Mutating a minibinder against flagellar protein FlgN

The target, FlgN: MATTASHHIQKFVRSIAEDVKLYQQLSGLIQQQKALYLKFDGEALNENIQKQMPILNQLGRSASERSQLMRALGLPCNETSVNRIFNALPSKISTQARKQWALLESLVKQCQQDNQSNGQSSAAFQELVSQLKQPVQHTYEERSF

The starting 92-residue binder: MSKYDILFKILDENKGTNGKLLVLAFKVAKAFVKAIKRSRDDDDDDDDDDDRDDDREIYALIKKLNDGIVKKAVEFMQIFFELLDERFRKII

Folding the sequences together gives this model.
Amino acid sequence: MATTASHHIQKFVRSIAEDVKLYQQLSGLIQQQKALYLKFDGEALNENIQKQMPILNQLGRSASERSQLMRALGLPCNETSVNRIFNALPSKISTQARKQWALLESLVKQCQQDNQSNGQSSAAFQELVSQLKQPVQHTYEERSF
Amino acid sequence: MSKYDILFKILDENKGTNGKLLVLAFKVAKAFVKAIKRSRDDDDDDDDDDDRDDDREIYALIKKLNDGIVKKAVEFMQIFFELLDERFRKII
Repeated sequence: MATTASHHIQKFVRSIAEDVKLYQQLSGLIQQQKALYLKFDGEALNENIQKQMPILNQLGRSASERSQLMRALGLPCNETSVNRIFNALPSKISTQARKQWALLESLVKQCQQDNQSNGQSSAAFQELVSQLKQPVQHTYEERSF
Repeated sequence: MSKYDILFKILDENKGTNGKLLVLAFKVAKAFVKAIKRSRDDDDDDDDDDDRDDDREIYALIKKLNDGIVKKAVEFMQIFFELLDERFRKII
């Protein structure tokens, strides 16, 4: 019985380190995506997106598994419960887990900000294309046909 | 089925179409930016021959411009950005 709770806590903690690695990979891909937008490289952009998709799927499975582990421990899915899980660990392991959790949260926030910035670039791209469809006398004149 | 699952399914099921649309839409946009840049830089002389071949390709792509294709490509990107945002909402 205690071994079952310990197993759930160990899986919860291990998933944090695994997700940190995945978010570091994802962060790199999101940053590369910005450069591809500036170069108008649609082939590389599509390849970049396809590399992100399986990472996102694994991150989603990992988050769902953490929720399931918390429910199996009789805990609500919130930050207070995460702290209670860490308090159940030996001091050295708890300190490392808390460090990894903080890094995970920081990486998620950075990815979210970079994604929002890329969304703004996509909106600018759409606006540029809208100007292509305007009559010539309502747009900047092009002389070098 | 979660919002994330719906968005992921849409993108995964349409990845071939998305790829083709992104390539075409970005070629058109690149061609347009080059045309605007060339008209503003009347006295650029270092890349004239390369620009002339690119200009012919640019105008051919503009003539093939389909507003629906580019709008659809942008829509796929918007769905992708929303997928990422949904992923980032919860790590528990």

The site is mostly helical. Binder helix 1 lies against target Phe40, Leu45, Met53 and Phe125, helix 3 meets target Ile49, Leu56 and Asn115, and the tail reaches target Trp101. All structures and binding effects here are computed, and only experiments could confirm them. Each mutant is compared with the parent, the best binder so far, which stays unchanged unless mutations are carried forward.

How does p.Lys30Met/p.Phe81Val fare?

Prediction: It ranks far lower, with no reliable placement on FlgN. In the parent, Lys30 rests on target Phe40, and Phe81 covers target Asn115, Asn118, Gly119 and Ser122. Valine may be too short for that surface, though either mutation could be responsible.

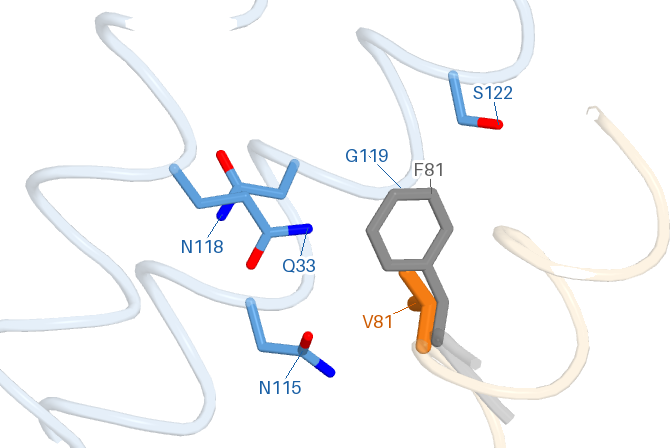
Binder p.Phe81Val, with the old side chain gray, the new one orange, and target residues including Asn115 and Ser122 blue. Here and below, any dashes link polar atoms that lie close in one sampled model; a bond that most other predictions lack is treated as absent in the text.

What does p.Phe80Leu/p.Ile91Val do?

Prediction: It is predicted to impair binding greatly, and its position is uncertain. The parent's Phe80 contacts target Ile49, Gln52 and Met53, while its Ile91 meets target Trp101, Leu104 and Val108. Smaller side chains may underfill these largely nonpolar patches.

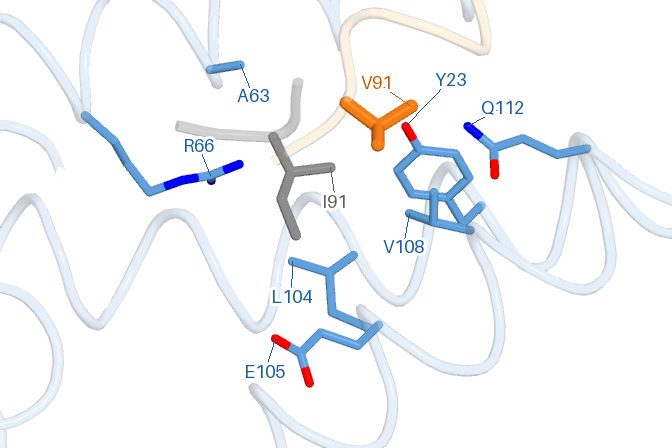
Binder p.Ile91Val beside target Arg66, Leu104 and Val108.

Where does p.Phe26Met/p.Ala29Asp rank?

Prediction: Far lower, without a dependable model of the complex. Binder Phe26 and Ala29 both lie against target Phe40 and Phe125. Removing a ring and introducing a charge probably suit this aromatic patch poorly.

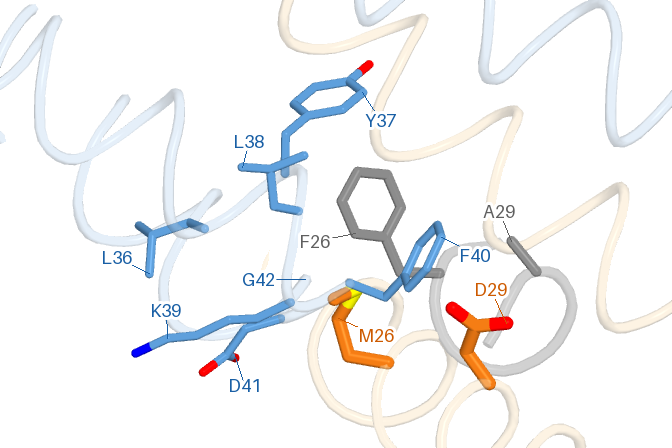
Binder p.Phe26Met/p.Ala29Asp, overlaid on the parent's pose, near target Tyr37 and Phe40.

What follows from p.Leu11Glu/p.Ala35Arg?

Prediction: The mutant is predicted to bind far worse, and its contacts are unresolved. Binder Leu11 touches target Met53, an unlikely partner for charged glutamate. Binder Ala35 has no steady target contact, but arginine there could affect the fold.

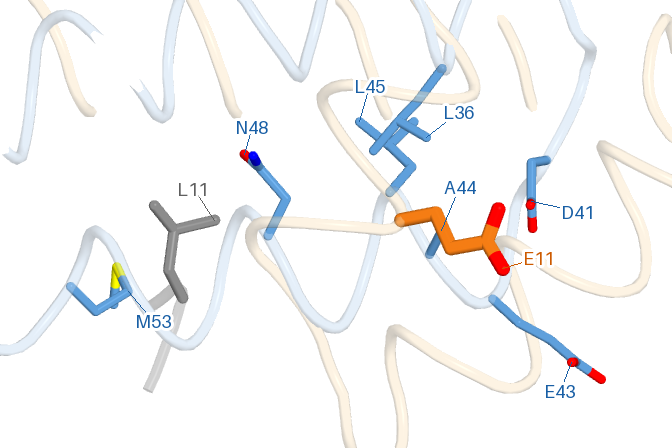
Binder p.Leu11Glu, overlaid on the parent's pose, with target Leu45 and Met53.

How does p.Tyr4Val/p.Phe26Ile compare?

Prediction: It ranks far lower and cannot be placed reliably. Binder Tyr4 hydrogen-bonds to the backbone of target Leu56 and Asn57, which valine's side chain cannot do. Isoleucine may also cover less of target Tyr37, Phe40 and Phe125 than binder Phe26 does.

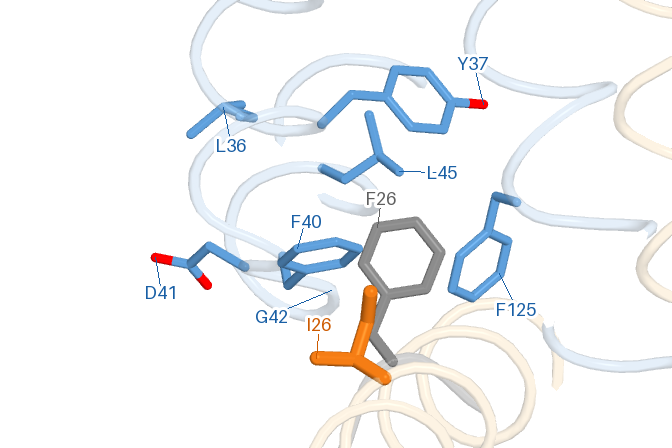
Binder p.Phe26Ile among target Tyr37, Phe40 and Phe125.

What happens with p.Leu22Val/p.Phe81Gln?

Prediction: It ranks about the same, so the parent stays. Binder Leu22 rests on target Leu45 and Asn46, whereas valine only grazes target Gly42 and Leu45. Binder Gln81 keeps the backbone hydrogen bond to target Asn115 and still lies against Asn118 and Gly119, suggesting that this polar surface does not require a ring.

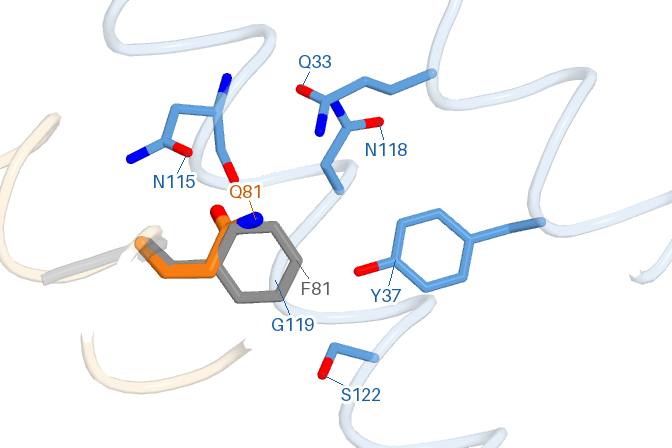
Binder p.Phe81Gln beside target Asn115, Asn118 and Gly119.

What is the effect of p.Phe80His/p.Leu84Asn?

Prediction: The pair is predicted to destabilize the complex greatly. Both new side chains hydrogen-bond to target Gln52, and binder Asn84 also bonds to target Asn115. However, binder residue 80 loses target Met53, and binder Tyr4 loses its bond to target Leu56. The new bonds probably fail to repay the cost of stripping water from polar groups.

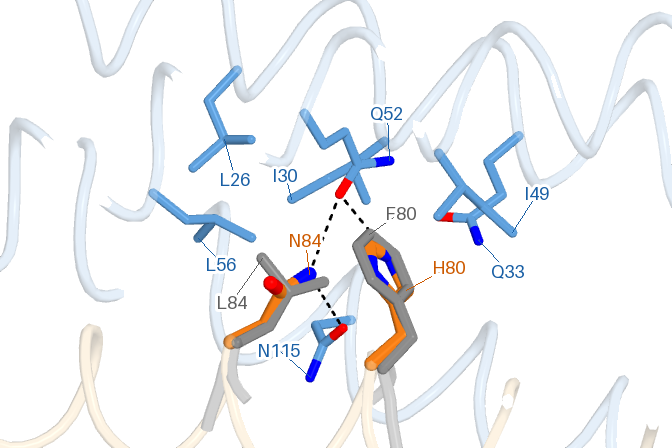
Binder p.Phe80His/p.Leu84Asn with target Gln52, Leu56 and Asn115.

Where does p.Leu22Ala/p.Arg87His stand?

Prediction: It ranks far lower, with no trustworthy pose. Binder Arg87 stretches along target Leu56, Leu59 and Gly60. Histidine may lack that reach, just as alanine at binder position 22 may fall short of target Leu45.

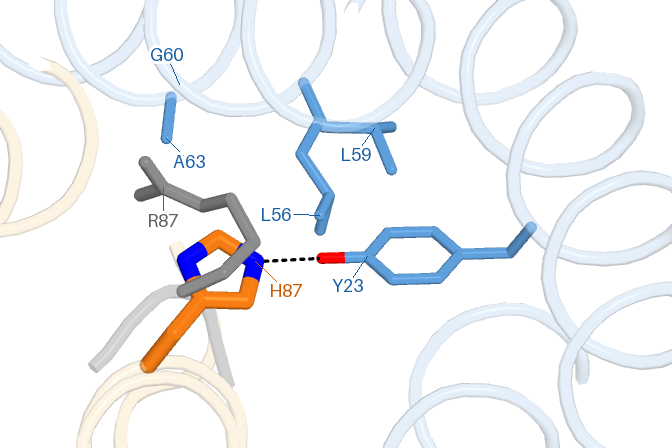
Binder p.Arg87His near target Leu56, Leu59 and Gly60.

How does p.Asn66Asp/p.Met77Leu fare?

Prediction: It is predicted to improve binding, and both mutations are carried forward. Binder Asn66 has no steady contact, while aspartate just reaches target Lys133. Binder residue 77 trades packing against target Ile49 for light touches on target Tyr37, Leu45, Ile49 and Ser122. Charge attraction or leucine's fit may help, but such faint contacts leave the cause open.

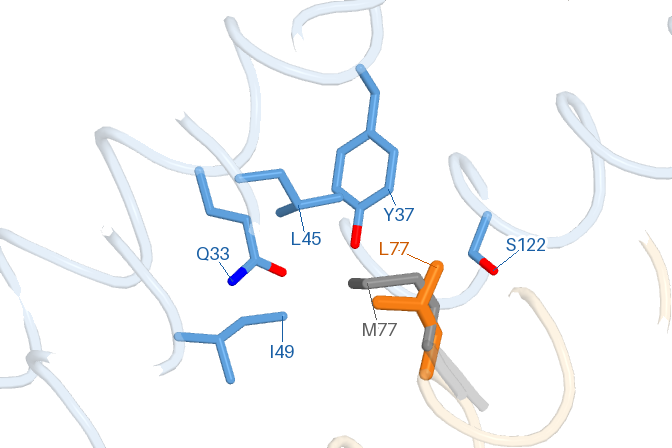
Binder p.Met77Leu among target Tyr37, Leu45 and Ile49.

What does p.Val23Ile/p.Lys90His do?

Prediction: This mutant is predicted to bind better and becomes the parent. Binder residue 23 stays against target Glu43, and binder His90 brushes target Ala63, where lysine has no steady contact. Elsewhere, binder Val33, Ile62 and Leu65 gain target Leu132, Gln137 and Val129 respectively, while some contacts lapse, including binder Leu11 with target Met53. The benefit may come from a small shift in seating.

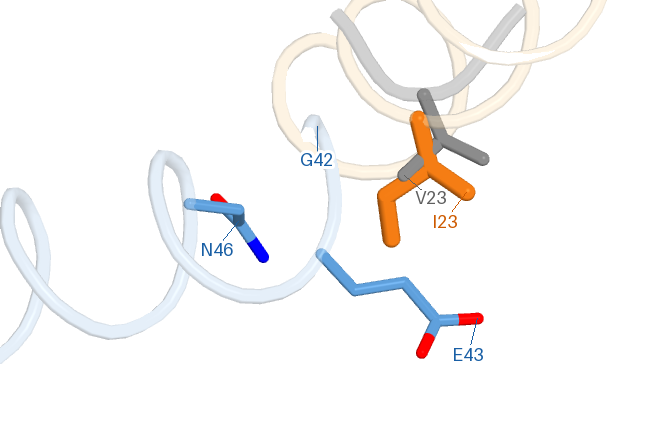
Binder p.Val23Ile beside target Gly42, Glu43 and Asn46.

How does p.Phe81Gln/p.Ile91Val compare?

Prediction: It ranks far lower. Binder Gln81 holds target Asn115 but loses Asn118, Gly119 and Ser122, while binder Val91 retains target Arg66, Trp101 and Val108. Glutamine is tolerated in an earlier mutant and both Val91 mutants fall sharply, which casts suspicion on valine. Its contacts do not explain the drop, however, and the parent has changed.

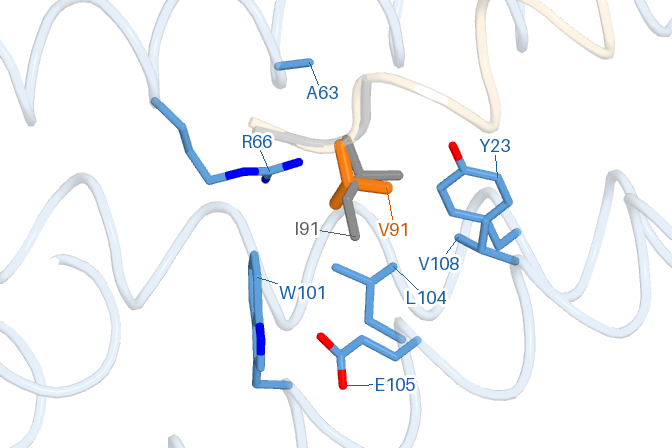
Binder p.Ile91Val with target Trp101, Leu104 and Val108.

What follows from p.Asn18Phe/p.Ile62Gln?

Prediction: Predicted binding is about unchanged, and neither mutation is kept. Binder residue 18, previously without a steady partner, gains target Ile49. Binder residue 62 keeps target Lys133 but loses Gln137, and binder Asp55 loses its salt bridge to target Arg143. Gains and losses may cancel.

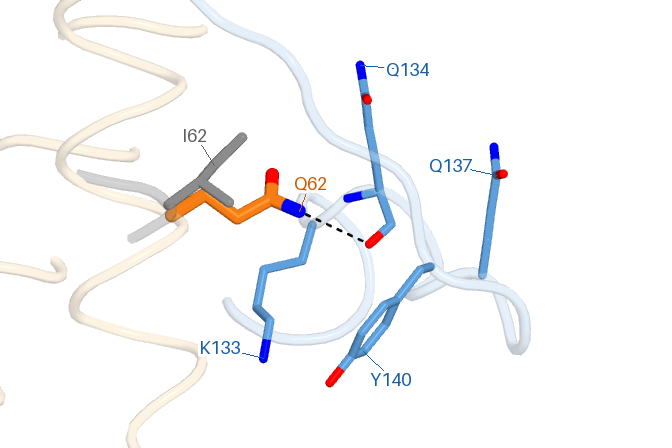
Binder p.Ile62Gln near target Lys133 and Gln137.

What happens with p.Gly19Lys/p.Val74Asn?

Prediction: The pair is predicted to impair binding severely. Binder Lys19 engages target Asn46 more fully than glycine does, and binder Asn74 adds a hydrogen bond to valine's partner, target Gln126. Yet binder Phe32, Val33 and Ile36 lose target Lys133, Leu132 and Val136 respectively, which may outweigh the local gains.

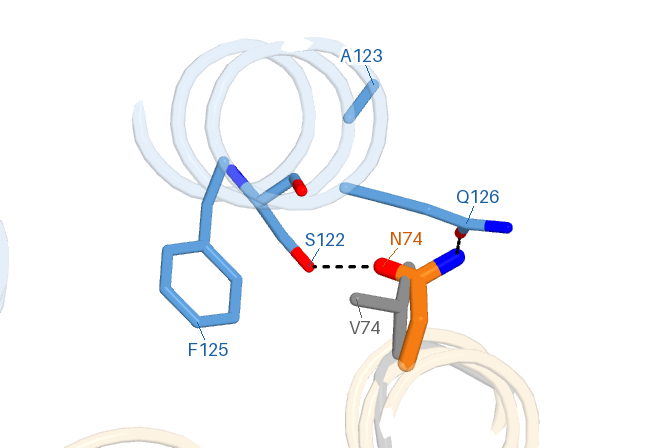
Binder p.Val74Asn beside target Phe125 and Gln126.

Where does p.Leu77Val/p.Leu84Tyr rank?

Prediction: Far lower, and its placement is uncertain. Binder Leu77 now sits against target Tyr37 and Leu45, and binder Leu84 against target Ile30, Leu56 and Asn115. Valine may leave a gap, while tyrosine may crowd its site.

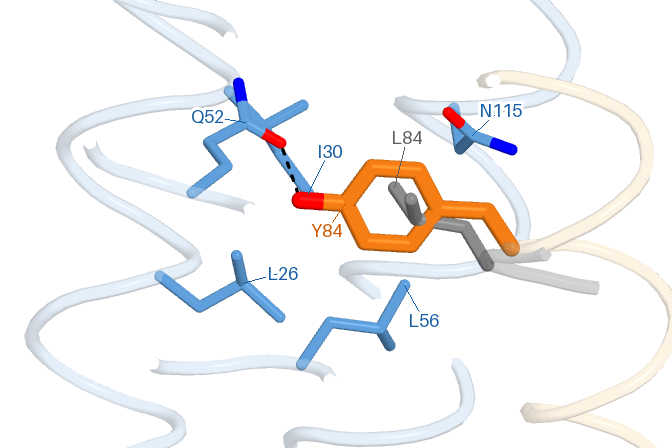
Binder p.Leu84Tyr among target Ile30, Leu56 and Asn115.

What is the effect of p.Tyr4Asp/p.Gln78Ile?

Prediction: The mutant is predicted to bind far worse, with no settled arrangement. Aspartate probably cannot reproduce binder Tyr4's packing against target Leu56 and Gly60. Binder Gln78 only skims target Gly119 and Ser122, though its replacement may also matter.

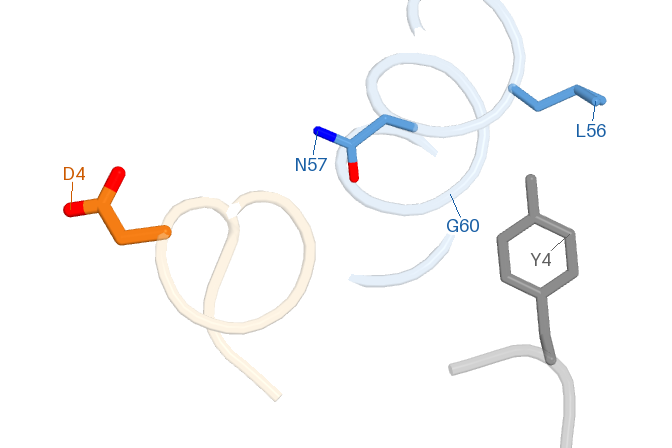
Binder p.Tyr4Asp, overlaid on the parent's pose, near target Leu56, Asn57 and Gly60.

How does p.Phe76Asn/p.Phe88Trp fare?

Prediction: It is predicted to destabilize the complex greatly, leaving the new contacts unknown. Binder Phe76 covers target Ile49, a poor match for asparagine. Binder Phe88 nestles among target residues including Tyr23, Leu26, Val108 and Cys111, where tryptophan may be too bulky.

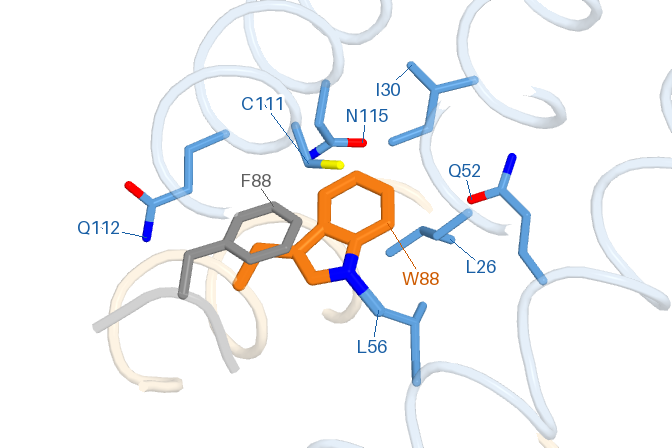
Binder p.Phe88Trp with target Leu26, Cys111 and Gln112.

What does p.Ile23Phe/p.Leu77His do?

Prediction: It ranks far lower and yields no reliable pose. At binder position 77, polar histidine may suit target Tyr37 and Leu45 less well than leucine. A ring replacing binder Ile23 could also crowd target Glu43.

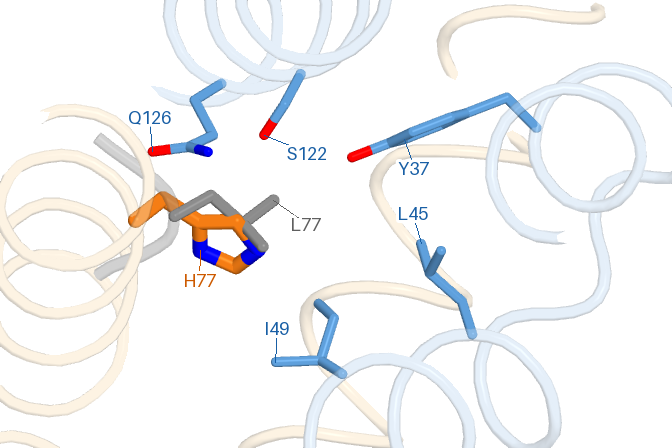
Binder p.Leu77His beside target Tyr37, Leu45 and Ile49.

The best design carries p.Val23Ile/p.Asn66Asp/p.Met77Leu/p.Lys90His and is predicted to bind far better than the start: MSKYDILFKILDENKGTNGKLLILAFKVAKAFVKAIKRSRDDDDDDDDDDDRDDDREIYALIKKLDDGIVKKAVEFLQIFFELLDERFRHII

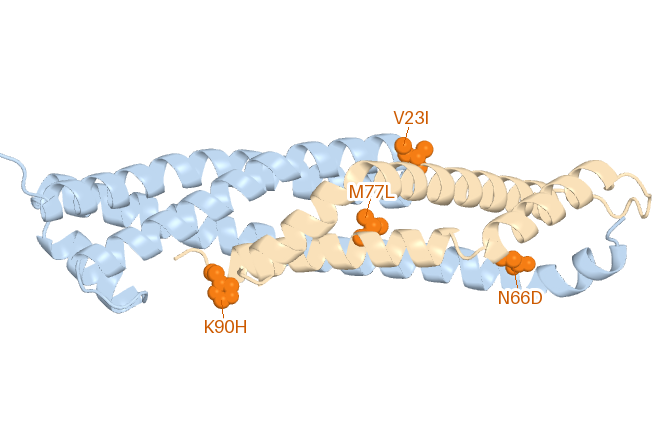
The final complex, with the target pale blue, the binder pale orange and side chains that differ from the start as orange spheres.

Against FlgN, the predictions favor closely fitted nonpolar side chains, although paired mutations make each position's role an inference. The binder's aromatic anchors are Tyr4 on target Leu56, Phe26 among target Tyr37, Phe40 and Phe125, Phe80 over target Ile49 and Met53, and Phe88 beside target Tyr23 and Leu26. Aliphatic side chains suit binder Ile23, Leu77, Leu84 and Ile91, and binder Arg87 supplies reach. Binder position 81 keeps phenylalanine, with glutamine tolerated in one setting.

The favored design also matches charges, with binder Asp66 forming a salt bridge to target Lys133, and binder Asp51 and Asp55 to target Arg143. The predictions argue against shrinking or enlarging the anchors, placing charges on nonpolar patches, and trading hydrophobic packing for hydrogen bonds at binder positions 74, 80 and 84.